The target is a bacterial dodecin domain-containing protein.

Target sequence: MSDHIYKIMELTGSSSVSMENAVENAIARAAKTVQDMRWFEVVETRGQIDQGTIKHWQVTIKVGFTLRE

Starting minibinder sequence: SGFEEMRELLEEYGELAGVSVRVDEEERDLAAYAEAFALIAVELDEETRRRAFRRFVRAQYRAGASDREVRRATGLARRAVDEALAQ

Co-folded model of the target and the binder:
């Protein structure tokens, strides 16, 4: 493979289903405009609680992508 | 600084669009900011998106970008938004 320099952006995804789905949602949204995402790293997980239940998981990821050229 | 302004625009319009995107404060490549901006811009209505693009252009100049650099990064964001909206 080539010697790529990855650029990084940080996204937060959310899901009422699971932490994994929150990550999938973040990547799916970014995929609308970012064409060459190569890896992600989970950097923070948090959740919203309402009356003793978990309402949403929120997962912040760094996504590595290559620039168009 | 223009880079700080671009990060503030991402936060401001990200909140409006319901999208949380950040770029590292040490990032200096306008293409990275353009990709993050496009991710948010695609979710904005037309009027808001047009204003956001004008502010993104201005912030790039304030960061010291040349006309060529601004046109390239802004064009990258415009193309990404246009392609996503055509889906």
């Amino acid at each position: 493979m080539s010697d790529h320099i990855y650029k990084i952006m940080e996204l937060t995804g959310s899901s009422s289903v699971s932490m994994e789905n929150a990550v999938e949602n973040a990547i799916a949204r970014a995929a609308k405009t970012v064409q060459d995402m190569r890896w992600f790293e989970v950097v923070e997980t948090r959740g919203q609680i309402d009356q003793g239940t978990i309402k949403h998981w929120q997962v912040t990821i760094k996504v590595g992508f290559t620039l168009r050229e | 600084s223009g880079f700080e302004e671009m990060r503030e625009l991402l936060e401001e319009y990200g909140e409006l669009a319901g999208v949380s995107v950040r770029v590292d404060e040490e990032e200096r490549d306008l293409a990275a900011y353009a990709e993050a901006f496009a991710l948010i811009a695609v979710e904005l209505d037309e009027e808001t998106r047009r204003r956001a693009f004008r502010r993104f252009v201005r912030a790039q100049y304030r960061a010291g970008a040349s006309d060529r650099e601004v046109r390239r990064a802004t064009g990258l964001a415009r193309r990404a938004v246009d392609e996503a909206l055509a889906q």

All structures and changes in binding described here are computed predictions, not measurements.

The first design carries S20H, in strand 1 of the binder, and predicted binding is essentially unchanged. Ser20 pairs with target Thr12 through a hydrogen bond between their backbones. His20 keeps this bond and also rests against Thr12. A main-chain bond needs no particular side chain, which may explain the tolerance. The starting sequence remains the working design.

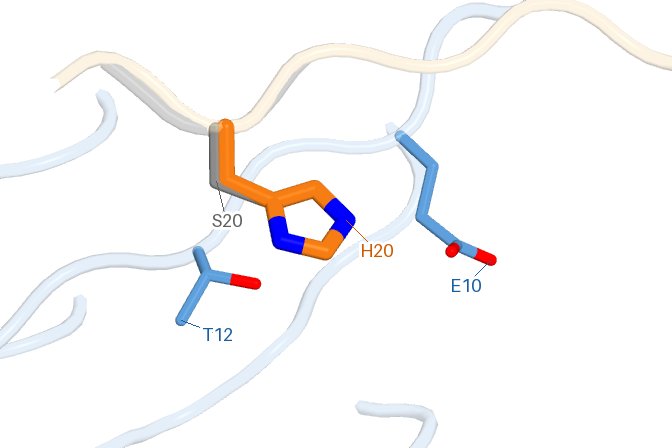
S20H is shown with target Glu10 and Thr12, with the old side chain in gray, the new one in orange and target residues in blue. Throughout, dashed lines are the polar contacts of just the one model drawn; a bond that most other predictions lack is treated as absent in the text.

The double mutation A38H/V42Y, in helix 2, is expected to reduce affinity sharply. In the working design, Ala38 only grazes target Thr33, while Val42 packs against it. The mutant cannot be placed reliably on the target, so its contacts are unknown. Two bulky rings may not fit where the helix passes close to Thr33, but their effects cannot be separated. Neither mutation is kept.

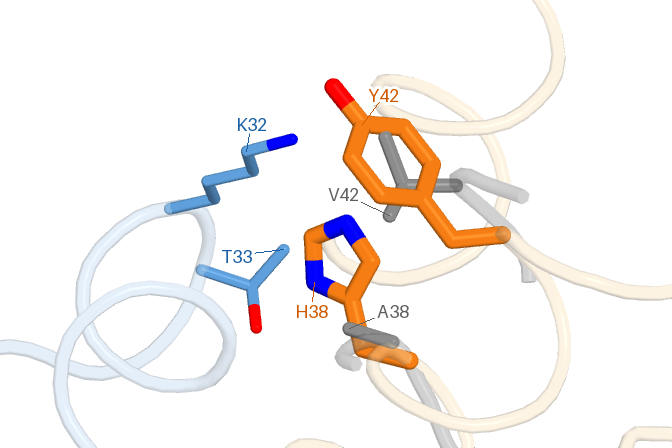
A38H/V42Y is shown with target Lys32 and Thr33.

With F3Y, in helix 1, computed binding stays about the same. Neither Phe3 nor Tyr3 makes a lasting contact with the target, so the added hydroxyl has no evident partner there. Elsewhere, binder Leu76 comes to lie against target Arg68, without apparent benefit. The working design retains Phe3.

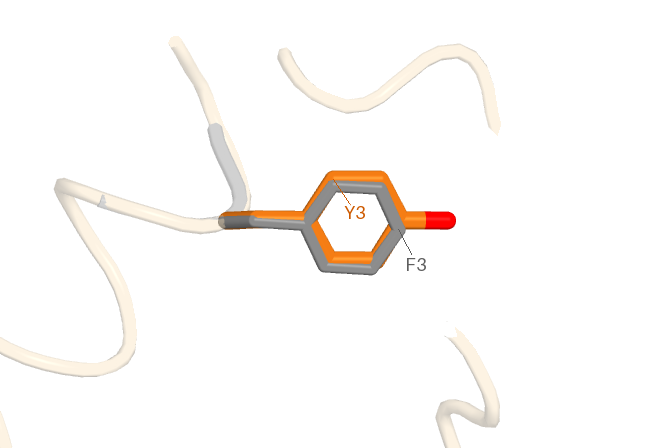
F3Y is shown with no target residue near enough to be drawn.

A design combining A38V/R79K, in helices 2 and 4, is expected to be a much weaker binder. Before the change, Ala38 is in marginal contact with target Thr33, and Arg79 has no consistent partner on the target. The mutant gives no dependable model of the complex. Both designs that enlarge residue 38 fare badly, which suggests that space there is limited, although each includes a second mutation that could be responsible. The pair is set aside.

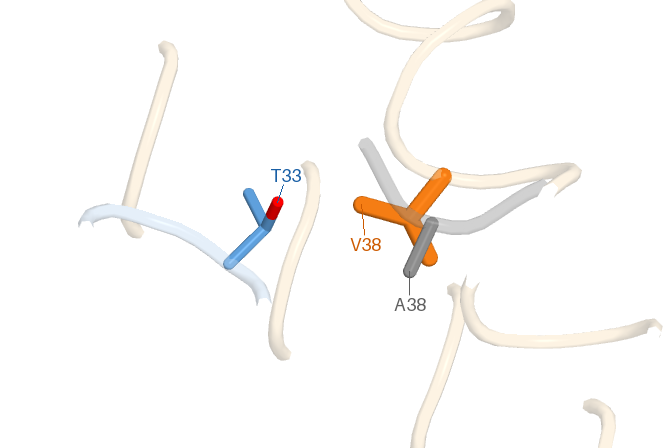
A38V is shown beside target Thr33.

E35I, in helix 2, leaves predicted binding about level. Glu35 lies against target Phe65, and Ile35 holds that contact while also reaching target Val34. Nearby, binder Leu39 gains a contact with target Met9. A branched hydrocarbon is chemically suited to these nonpolar neighbors, yet the extra packing brings no clear advantage, and Glu35 stays.

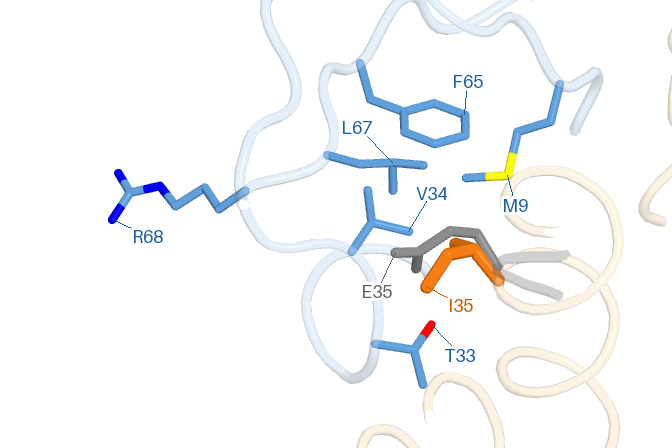
E35I is shown with target Met9, Thr33, Val34, Phe65, Leu67 and Arg68.

With L76R, in helix 4, predicted binding is improved. Leu76 has no stable contact with the target in the working design. Arg76 packs against target Leu67 and forms a hydrogen bond to the backbone of target Arg68. Arginine probably suits this position because its long aliphatic stem can lie along a nonpolar side chain while its guanidinium tip donates a hydrogen bond to a main-chain carbonyl. L76R becomes part of the working design.

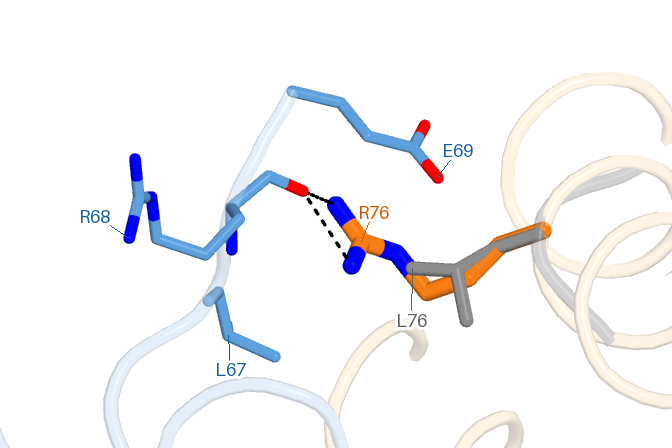
L76R is shown with target Leu67, Arg68 and Glu69.

The next design carries S20T/R76E, and computed binding goes down steeply. In strand 1, Thr20 has the same backbone hydrogen bond and packing with target Thr12 that Ser20 has in the working design. In helix 4, Glu76 loses the packing against target Leu67 and the bond to target Arg68, which it now only brushes. The hydrogen bond from binder Glu83 to target Gln35 also disappears. R76E is the likelier cause, since glutamate is shorter and cannot donate a hydrogen bond to a carbonyl, but it is not tested alone. Ser20 and Arg76 are retained.

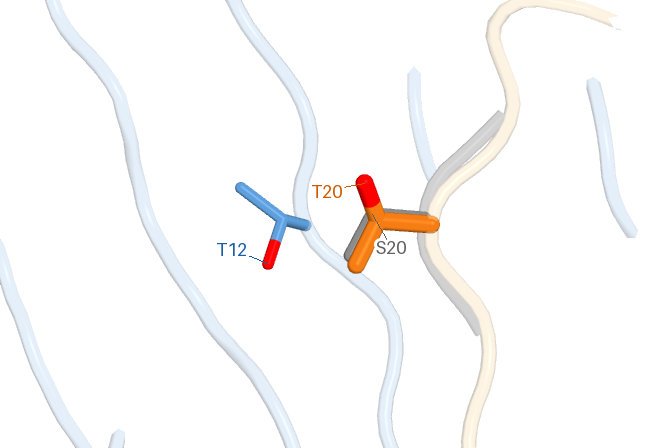
S20T is shown next to target Thr12.

L39I, in helix 2, is expected to enhance affinity. Leu39 contacts Arg29 and Ala30 on the target's helix. Ile39 keeps Ala30 and exchanges Arg29 for target Met9 and Val34, while binder Ala38 settles against target Thr33. Leucine and isoleucine are the same size, so the gain probably comes from shape: branching nearer the backbone appears to fit the nonpolar surface between the target's helix and strand. The design advances even though binder Arg76 no longer packs against target Leu67 and binder Glu83 loses its bond to target Gln35. L39I is carried forward with L76R.

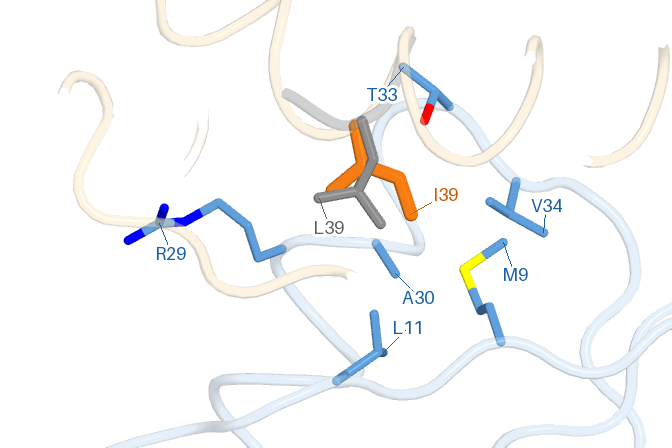
L39I is shown among target Met9, Leu11, Arg29, Ala30, Thr33 and Val34.

For R22F/E35Q, in strand 1 and helix 2, predicted binding is greatly reduced. Arg22 forms both a backbone hydrogen bond and a salt bridge with target Glu10. Phe22 preserves the backbone bond and lies against Glu10, but offers it no opposite charge. Gln35 touches target Phe65 and Leu67, just as Glu35 does. The lost salt bridge is the more plausible explanation, particularly as E35I shows that the charge at position 35 can be spared, although an effect of glutamine is not excluded. Neither mutation is adopted.

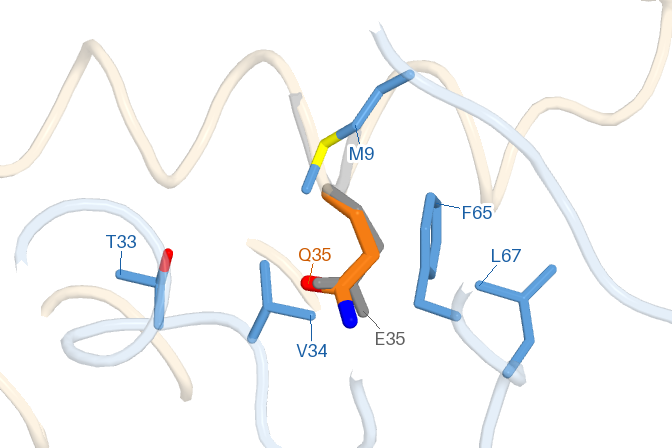
E35Q is shown with target Met9, Thr33, Val34, Phe65 and Leu67.

A31L, in helix 2, is expected to have little effect on affinity. Ala31 sits against target Leu67, and Leu31 does the same without finding another partner. The position seems to have room for a larger nonpolar side chain but little use for it. The working design keeps Ala31.

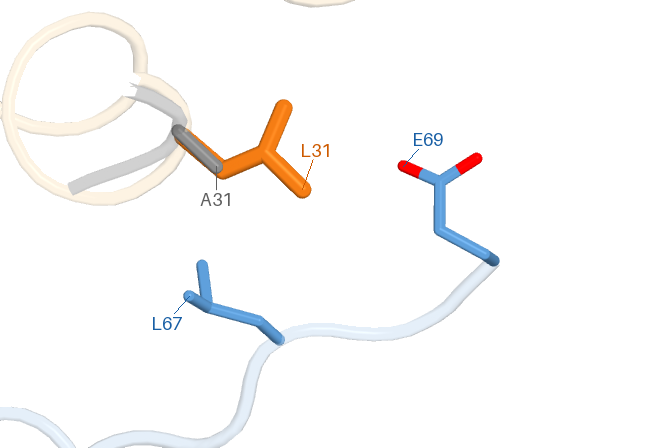
A31L is shown with target Leu67 and Glu69.

With E27Q, in the loop before helix 2, computed binding goes down markedly. Glu27 lies against target Lys7 and forms a salt bridge with it. Gln27 scarcely reaches the lysine, and binder Ala32 loses its own contact with that residue. Because glutamine is close to glutamate in size and shape, the result points to the negative charge, which may help hold this part of the binder near Lys7. Glu27 is retained.

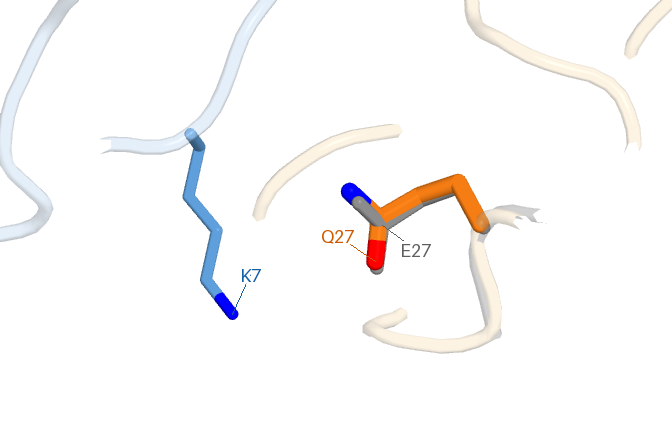
E27Q is shown beside target Lys7.

V19I lengthens a side chain in the loop leading into strand 1, and predicted binding is effectively unchanged. Both Val19 and Ile19 rest against target Arg29, whose aliphatic stem can presumably accommodate either. The backbone of binder Ala17 gains a hydrogen bond to the same arginine, but this yields no clear benefit. The mutation is not carried forward.

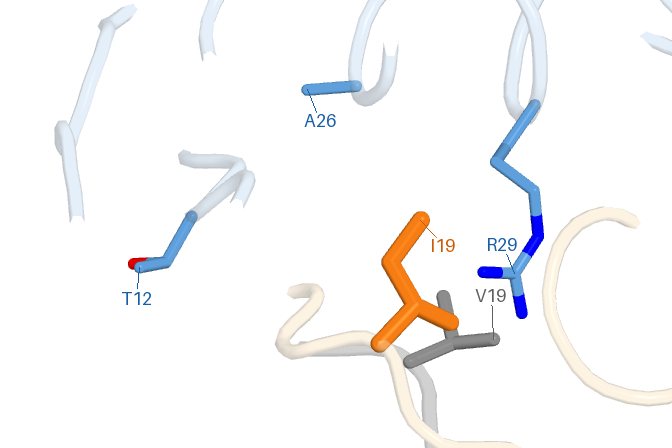
V19I is shown with target Thr12, Ala26 and Arg29.

The design with E35Y, in helix 2, is expected to be a far weaker binder. Tyr35 keeps the contacts that Glu35 makes with target Phe65 and Leu67, and adds packing against target Val34 and a hydrogen bond to the backbone of target Arg68. These contacts do not explain the loss. Since isoleucine is tolerated here in an earlier background, one possibility is that the larger, rigid ring fits only at a cost to the surrounding interface. Glu35 again stays.

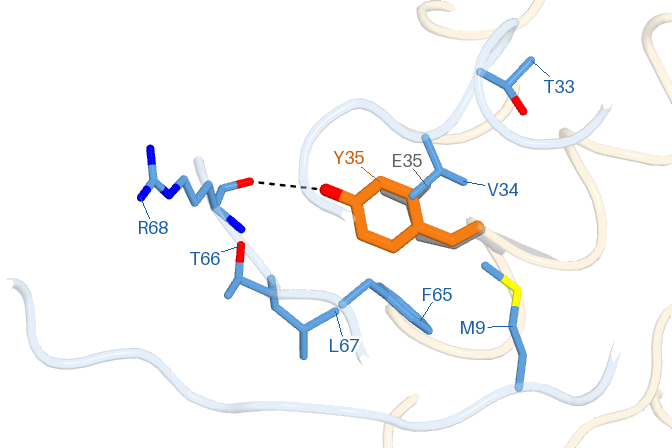
E35Y is shown among target residues including Val34, Phe65, Leu67 and Arg68.

With A17I/A32V, in helices 1 and 2, computed binding goes up. Ala17 makes only glancing contact with target Arg29, and Ile17 has no persistent target contact. Val32 keeps the contact of Ala32 with target Lys7 and extends to target Phe65. Packing also appears between binder Ala36 and target Met9, binder Ile39 and target Arg29, and binder Arg76 and target Leu67. In exchange, target Lys7 loses its salt bridge with binder Glu27 and its packing with binder Asp29, and binder Glu43 no longer lies against target Arg29.

Valine's reach to the aromatic ring is the more likely source of the gain, although no design separates the mutations. The closer nonpolar fit may also compensate for the Glu27 salt bridge, which appears important when residue 32 is alanine. Both mutations enter the working design.

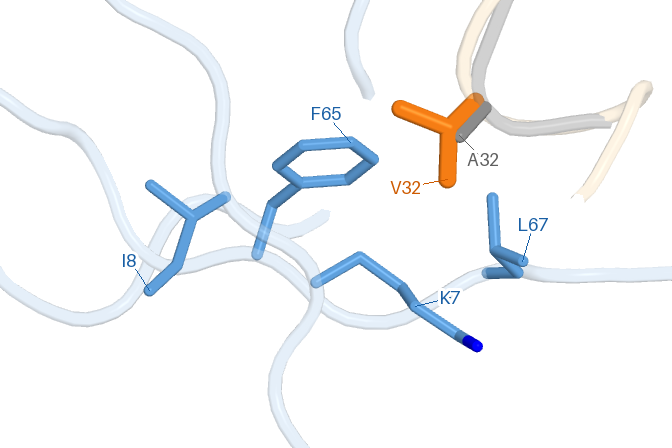
A32V is shown with target Lys7, Ile8, Phe65 and Leu67.

A80R, in helix 4, leaves expected affinity about where it is. Ala80 contacts target Thr33. Arg80 keeps that contact, reaches target Gln35 and forms a hydrogen bond to the backbone of target Arg68, while binder Arg76 loses its packing against target Leu67. The gains and the loss may offset each other, with both arginines drawn toward the same stretch of the target. Ala80 is kept.

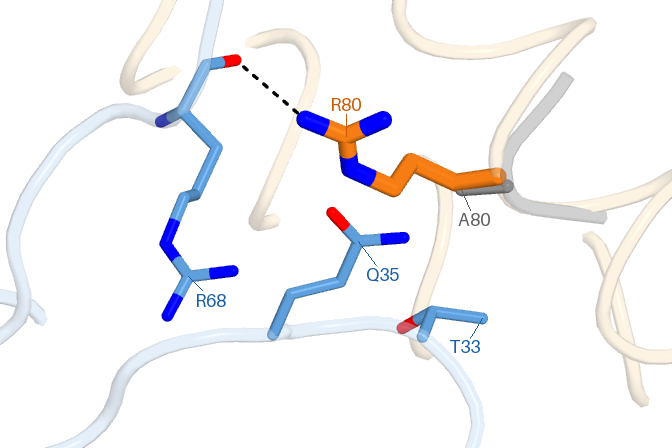
A80R is shown with target Thr33, Gln35 and Arg68.

S20H is tested again, now in the current working design, and predicted binding is once more unchanged. His20 maintains the main-chain hydrogen bond between Ser20 and target Thr12 and adds packing against the threonine. The same result in two backgrounds supports the view that this strand position acts mainly through its backbone. Ser20 remains.

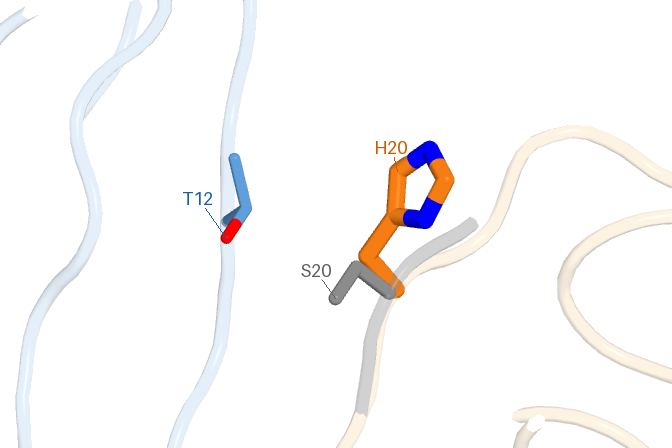
S20H is shown beside target Thr12.

The best design overall carries A17I/A32V/L39I/L76R. It is expected to be a much stronger binder than the starting design, and its interface is predicted with confidence.

Final sequence: SGFEEMRELLEEYGELIGVSVRVDEEERDLAVYAEAFAIIAVELDEETRRRAFRRFVRAQYRAGASDREVRRATGRARRAVDEALAQ

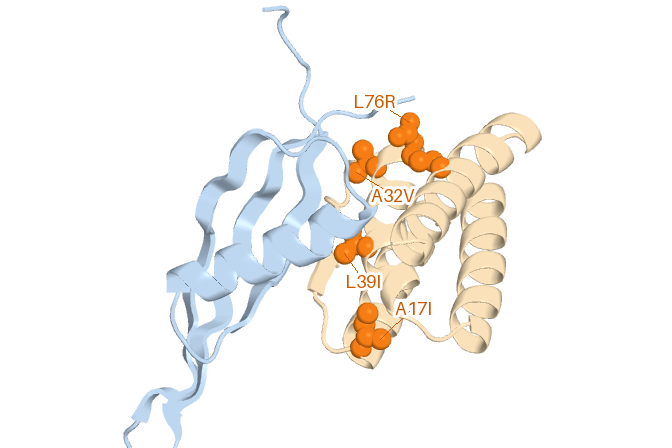
The whole final complex is shown with the target in pale blue, the binder in pale orange and the side chains that differ from the start as orange spheres.

For this target, the predictions favor a binder whose helix 2 fits closely against the largely nonpolar surface formed by target Met9, Ala30, Thr33, Val34, Phe65 and Leu67. Isoleucine is preferred to leucine at binder position 39, and valine is probably preferred to alanine at 32, with Ala31, Glu35, Ala36, Ala38 and Val42 completing the packing. On one flank, binder residues 20 to 22 pair with the target strand from Glu10 to Thr12. On the other, position 76 is best served by arginine, a long hydrogen-bond donor that reaches the backbone of target Arg68. Complementary charges surround this center, with binder Arg22 meeting target Glu10, binder Glu43 meeting target Lys32, and the binder's acidic loop, bearing Glu27 and Asp29, facing target Lys7.

The predictions argue against neutralizing binder Glu27 or placing tyrosine at 35. Less directly, because the evidence comes from double mutations, they disfavor larger side chains at 38 and 42, loss of the positive charge at 22, and an acidic residue at 76. The larger side chains tried singly at 3, 19, 20, 31 and 80 are tolerated but bring no clear gain, which suggests that well-matched shape and charge matter more to predicted affinity than added contact alone.